A nanobody against bacterial ribosomal protein bL9

The starting design was a nanobody, modelled against bL9, a protein of the bacterial large ribosomal subunit. All structures and all gains or losses in binding were computed, not measured. Residues are numbered sequentially along each chain, without an antibody numbering scheme.

Target sequence: MKRVKVIMNDGKIVEVKYGYANYLIKMGLAQVYSESKIKEMEYQKKILLEKQERQKKKALELKSKLEKEKISFLVKVGEDNRMYGSITNKDIAEKLKEKGYDIDRKSILLEEPIRAIGSYTIPIKLHSEVIAEIKVKVEKE

Starting nanobody sequence: QVQLQESGGGLVQPGGSLRLSCAASGSDFSGNTNGWYRQPPGKQREWVATIFRRGTTKYADSVKGRFAISRDNAKNTVYLQMNDLKPEDTAVYYCNAWIGFDKSWGQGTQVTVSS

The nanobody lay across several strands of the target and their adjoining loops. Its CDR2 met the loop bearing target Leu109, Glu111 and Glu112, with binder Arg53 and Arg54 forming salt bridges to Glu112. In CDR3, binder Trp98, Gly100 and Phe101 rested on the strands around target Thr121 and Lys135. The framework also took part: binder Trp47 lay against target Lys125 and Ile131, and binder Asp61 paired with that lysine. Every substitution below was made in the binder, on the current lead, which at first was the starting design.

1. The Arg54Gly and Tyr59Thr variant was predicted to bind far less tightly than the current lead, and it yielded no reliable pose. In CDR2, Arg54 had lain against target Glu111 and Glu112 and paired with the latter, while Tyr59 only grazed target Lys125. Glycine removes side-chain packing and loosens a loop, a plausible cause, although the two substitutions were not separated.

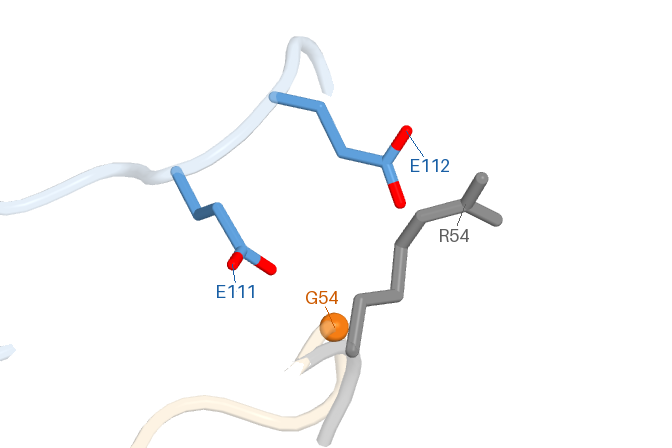
Arg54Gly beside target Glu111 and Glu112, with the old side chain in gray, the new in orange and target residues in blue. Only one of the repeated predictions is pictured each time, with dashes for its possible hydrogen bonds; the text follows the consensus of the predictions, so the two can differ.

2. Judged against the current lead, Phe52Tyr with Arg54Lys conferred greatly diminished predicted binding, leaving no dependable pose. Phe52 had packed against target Leu109, Glu111 and Pro123, a partly nonpolar patch where an added hydroxyl may be hard to accommodate. Lysine kept the charge at position 54, so charge alone did not secure the complex.

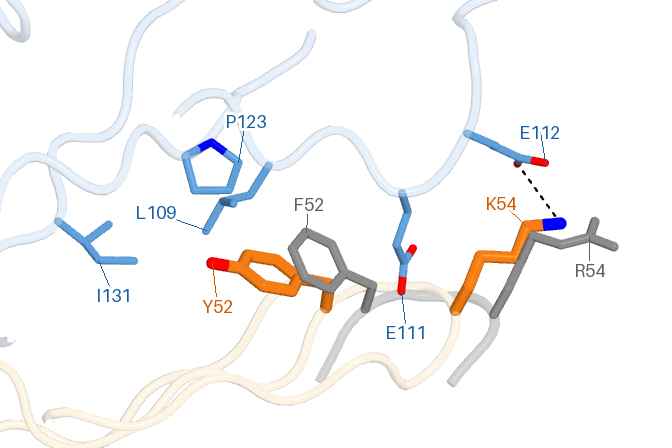
Phe52Tyr and Arg54Lys with target Leu109, Glu111, Glu112, Pro123 and Ile131.

3. For Gly55Tyr with Phe101Tyr, the prediction was that binding held steady. Tyr55 kept the backbone hydrogen bond to target Glu111, which needs no particular side chain. Tyr101 still covered target Ser119, Tyr120 and Lys135, though it lost the contacts Phe101 had made with Lys70 and Val136. Neither substitution was retained.

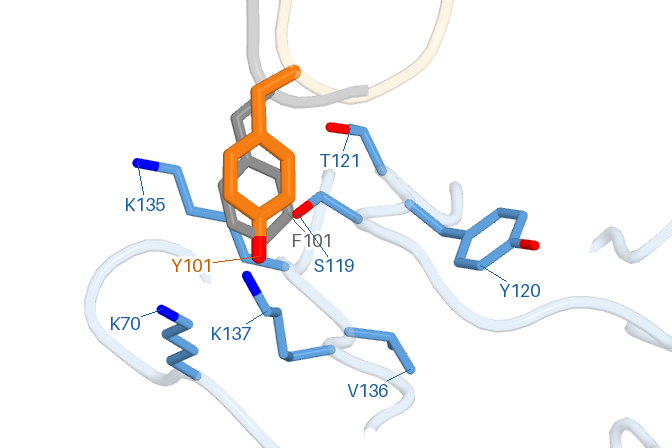
Phe101Tyr among target Lys70, Ser119, Tyr120, Lys135 and Val136.

4. For the Phe29Ser and Ser30Gly variant, predicted affinity rose, and it became the current lead. Neither CDR1 position touched the target consistently before or after, so the contacts did not explain the gain. An indirect effect on loop conformation was possible.

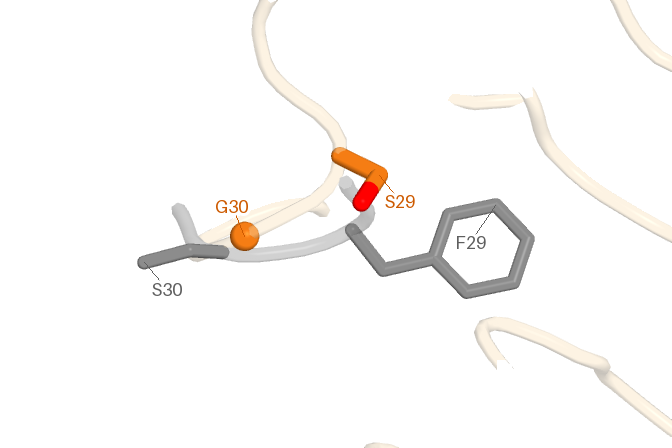
Phe29Ser and Ser30Gly, with no target residue near enough to be drawn.

5. The Gly100Arg and Phe101Trp variant was expected to bind much more weakly than the current lead, and no convincing pose emerged. Gly100 had hydrogen-bonded to the backbone of target Thr121, while Phe101 spread across target Lys70, Ser119, Tyr120 and Lys135 through Lys137. Such a close backbone approach may leave little room for arginine, though this pair did not isolate it.

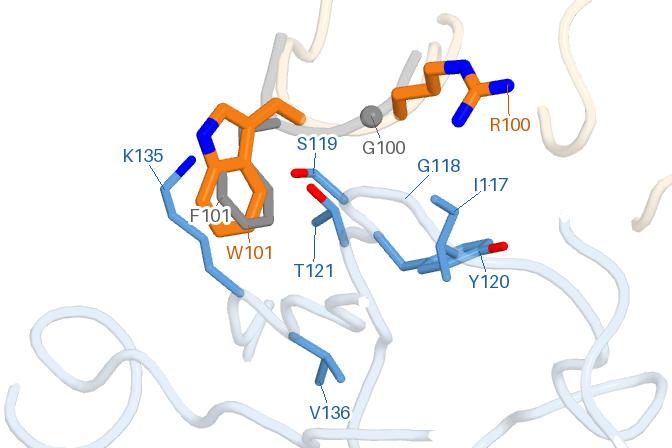
Gly100Arg and Phe101Trp near target Ser119, Tyr120, Thr121, Lys135 and Val136.

6. Relative to the current lead, Phe52Leu with Thr56Ser conferred improved predicted binding, and both were carried forward. Leu52 still packed against target Leu109, Glu111 and Pro123, and Ser56 preserved the hydrogen bonds to Glu111. The framework contacts shifted: binder Trp47 gained target Val130 and gave up a backbone bond to Glu129, while binder Asp61 gained one to target Ser128. Binder Ala60 now touched Glu129, and binder Glu46 no longer sat close to that like charge. The smaller side chains may have let the nanobody settle more comfortably.

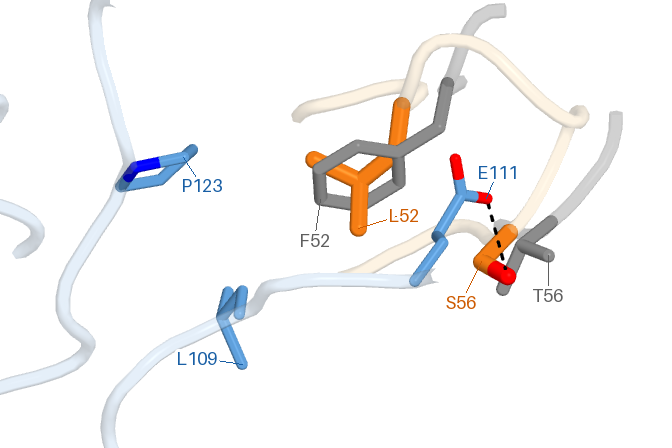
Phe52Leu and Thr56Ser with target Leu109, Glu111 and Pro123.

7. With Thr50Ile and Gly100Arg, binding deteriorated sharply in the prediction. In CDR2, Thr50 had only brushed target Ile131, whereas Ile50 packed against both it and Pro123. Arg100 kept a backbone hydrogen bond to target Thr121, but binder Phe101 lost target Lys137. This second large loss involving Arg100 cast suspicion on the arginine, without clearing Ile50.

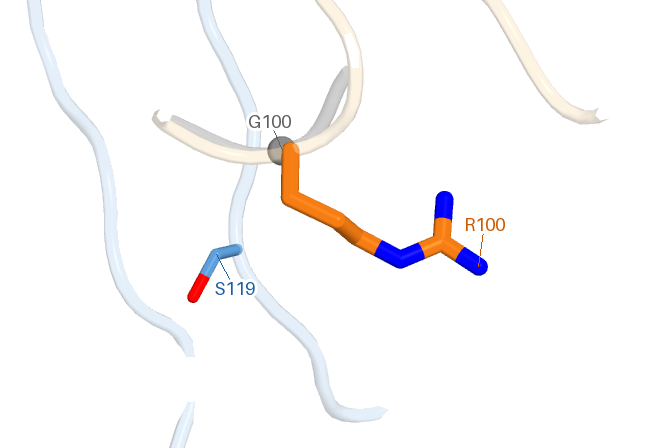
Gly100Arg beside target Ser119.

8. For the Leu52Phe and Phe101Gly variant, computed affinity fell steeply, and the pose could not be assigned with confidence. Phenylalanine at 52 had supported a pose in earlier designs. The likelier cause was therefore the removal of the ring at 101, which had bridged the target strands bearing Lys70, Tyr120 and Val136.

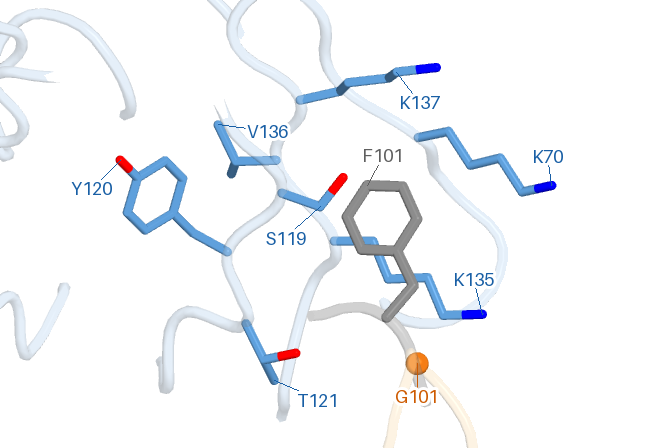
Phe101Gly among target Lys70, Ser119, Tyr120, Lys135, Val136 and Lys137.

9. The Leu52Pro and Gly55Leu variant was predicted to bind far less tightly than the current lead and gave no trustworthy pose. Leu52 had covered target Leu109, Glu111 and Pro123, and the Gly55 backbone had bonded to Glu111. Because position 55 had accepted tyrosine, proline was the stronger suspect: it restricts the backbone and could have distorted CDR2.

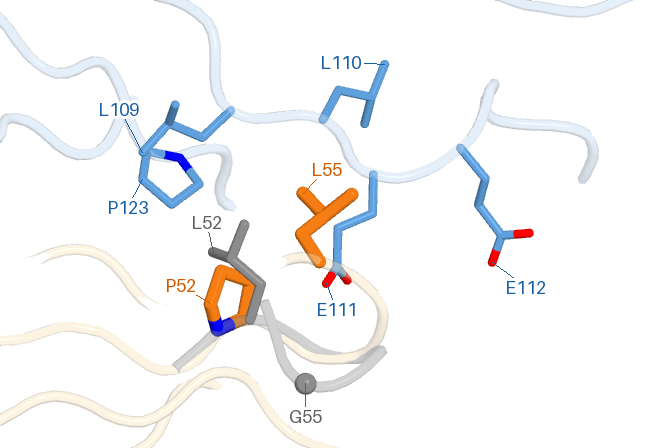
Leu52Pro and Gly55Leu laid onto the earlier design's pose, near target Leu109, Glu111, Glu112 and Pro123.

10. Compared with the current lead, Arg53Lys with Ser56Ala conferred no appreciable change in predicted binding and was not kept. Lys53 lost the salt bridge to target Glu112, and Ala56 lacked the hydroxyl that had bonded to target Glu111. Both retained backbone hydrogen bonds to Glu111, which suggested that the main chain supplied much of this loop's hold.

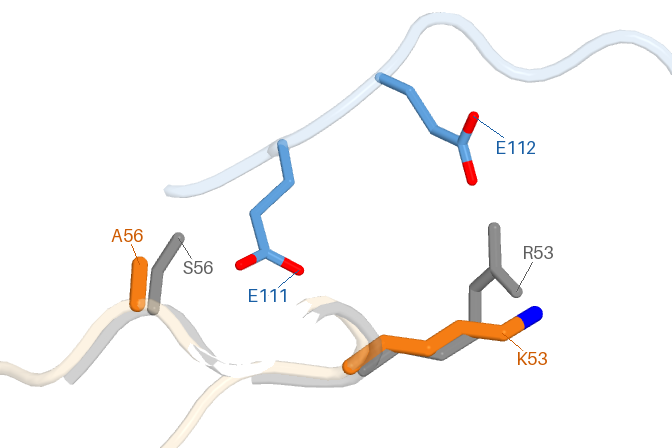
Arg53Lys and Ser56Ala with target Glu111 and Glu112.

11. For Thr33Ser with Lys58Val, the computed result was that binding improved, making this variant the current lead. In CDR1, Ser33 gave up a marginal contact with target Pro123. In CDR2, Val58 kept the packing on target Leu109 and added Lys125, while binder Trp98 traded packing on target Glu133 for Pro123. Replacing a positive charge near Lys125 with a compact nonpolar group may have helped, but neither substitution was tested alone.

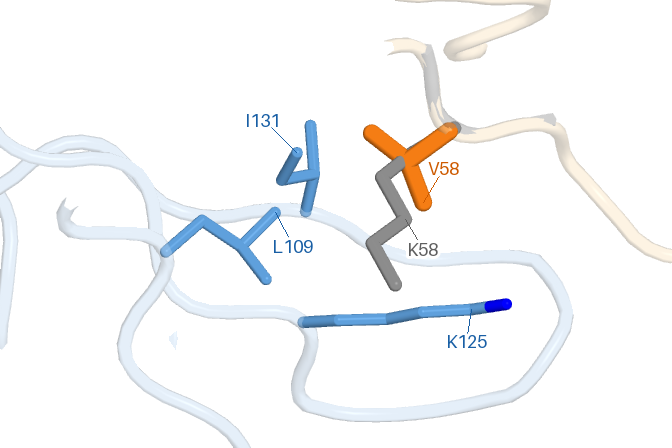
Lys58Val with target Leu109, Lys125 and Ile131.

12. For the Arg54Tyr and Tyr59Asp variant, predicted affinity stayed level, and the current lead stood. Tyr54 preserved the packing on target Glu111 and Glu112, but the salt bridges from binder positions 53 and 54 both vanished. These ion pairs thus appeared dispensable, perhaps because water competes well for surface charges. Asp59 bonded to target Lys125 through its backbone, as Tyr59 had in the current lead.

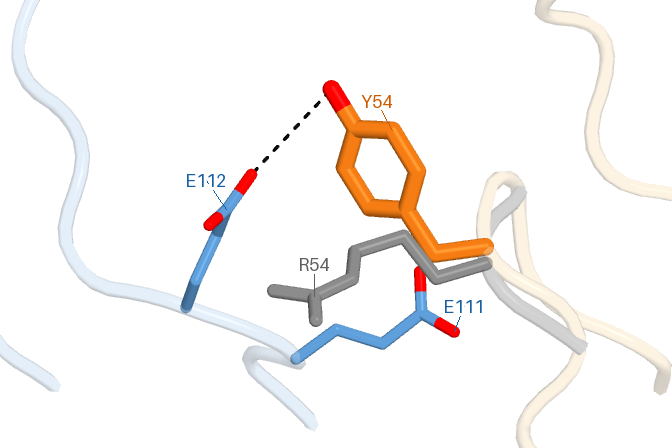
Arg54Tyr beside target Glu111 and Glu112.

13. The Leu52Ile and Arg53Ile variant was expected to bind about as well as the current lead and was set aside. Ile52 kept target Glu111 and Pro123 but lost Leu109, and binder Trp98 lost Pro123. Ile53 retained the backbone bond to Glu111 without the salt bridge to Glu112. Either branched aliphatic side chain seemed adequate at 52.

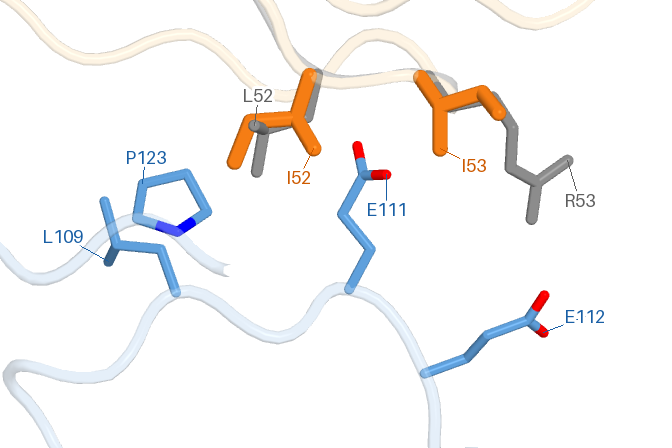
Leu52Ile and Arg53Ile with target Leu109, Glu111, Glu112 and Pro123.

14. Judged against the current lead, Arg54Leu with Tyr59Lys left modelled binding essentially unchanged and was not adopted. Leu54 lost the salt bridge but still lay against target Glu111 and Glu112. Lys59 kept the backbone bond to target Lys125. Position 59 had now accepted either charge, as might be expected of a main-chain contact.

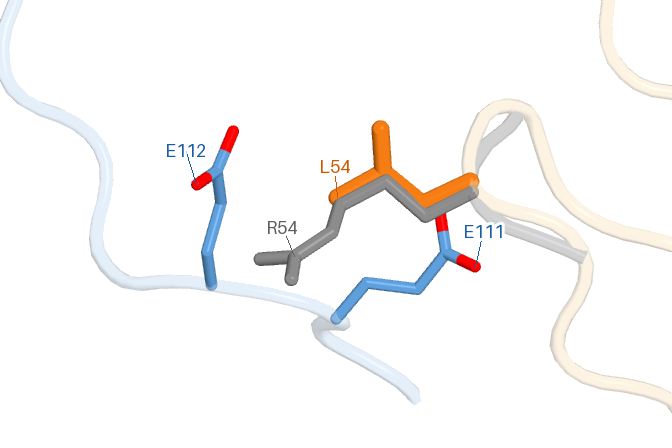
Arg54Leu beside target Glu111 and Glu112.

15. With Arg53Pro and Gly100Leu, predicted binding deteriorated. Pro53, which has no amide hydrogen, lost the backbone bond to target Glu111 along with the salt bridge to Glu112. Leu100 lost the backbone bonds to target Thr121, as did binder Trp98, which instead engaged target Glu133. Binder Phe101 left target Tyr120, and binder Asp61 lost its pairing with target Lys125. Both loops had given up backbone bonds, so either substitution could have been responsible.

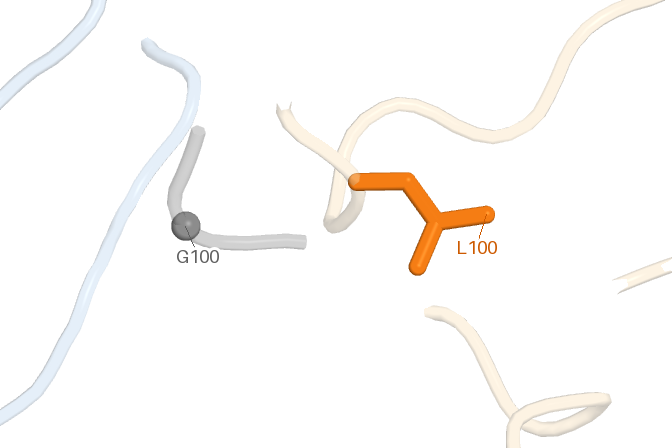
Gly100Leu, with the old binder laid onto the new pose and no target residue near enough to be drawn.

16. For the Arg54Tyr and Phe101Trp variant, computed affinity stayed level, so neither was retained. Tyr54 again kept its packing while the salt bridges to target Glu112 were lost. Trp101 covered the same surface as phenylalanine and added hydrogen bonds to the backbones of target Tyr120 and Val136, although binder Trp98 lost target Pro123. This tolerance of tryptophan pointed further toward Arg100 as the problem in trial 5.

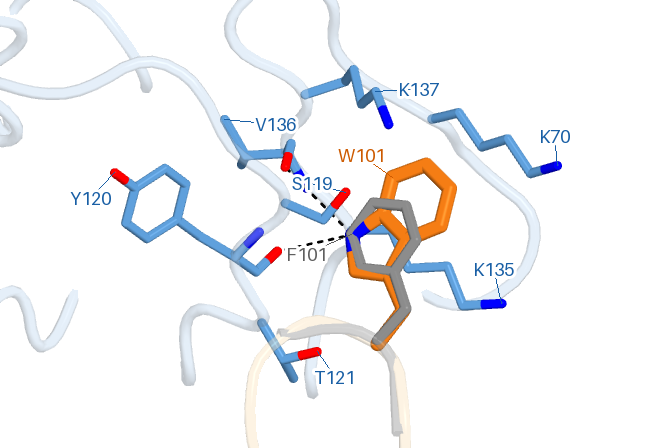
Phe101Trp among target Lys70, Ser119, Tyr120, Lys135, Val136 and Lys137.

17. The Ser56Pro and Tyr59Lys variant was predicted to bind about as well as the current lead, which stayed in place. Pro56 and Lys59 lost their hydrogen bonds to target Glu111 and Lys125, respectively. Binder Gly55 also lost its bond to Glu111, and binder Leu52 its contact with target Leu109. The contacts did not explain why these losses cost so little.

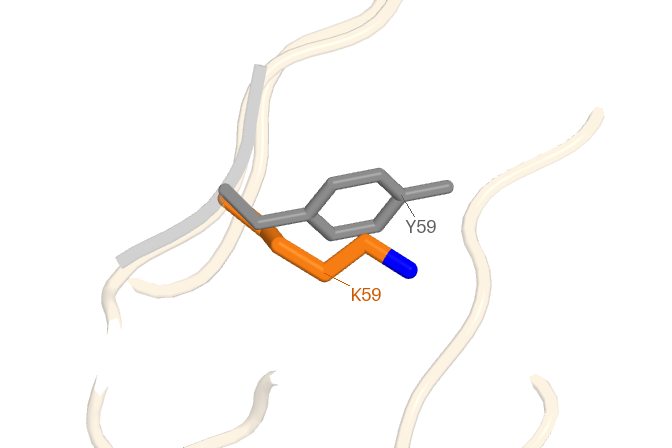
Tyr59Lys, with no target residue near enough to be drawn.

The best design overall was that of trial 11, carrying Phe29Ser, Ser30Gly, Thr33Ser, Phe52Leu, Thr56Ser and Lys58Val. It was predicted to bind far better than the starting design, and its interface was modelled with confidence.

Final nanobody sequence: QVQLQESGGGLVQPGGSLRLSCAASGSDSGGNSNGWYRQPPGKQREWVATILRRGSTVYADSVKGRFAISRDNAKNTVYLQMNDLKPEDTAVYYCNAWIGFDKSWGQGTQVTVSS

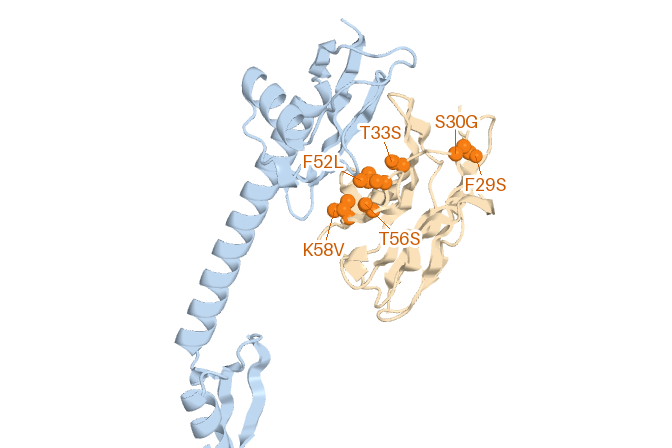
The whole final complex, with the target in pale blue, the binder in pale orange and the side chains that differ from the start as orange spheres.

Against this target, the predictions favored a CDR3 with glycine at 100, bonded to the backbone of target Thr121, and an aromatic residue at 101 across the strands bearing Tyr120 and Val136. In CDR2 they favored leucine or isoleucine at 52, against target Pro123, and a backbone able to bond to target Glu111. Arginine, leucine and tyrosine all served at 54, and the salt bridges to Glu112 appeared optional. Ser56, Val58 and the smaller CDR1 residues accompanied predicted gains, though always in pairs of substitutions, and position 59 was permissive. Binder Trp47, Asp61 and Trp98 also carried the modelled interface but were never varied.

The predictions disfavored variants with a bulky residue at 100, glycine at 54 or 101, proline at 52 or 53, or Tyr52 together with Lys54. Each was seen only alongside another substitution, so its individual cost remained an inference.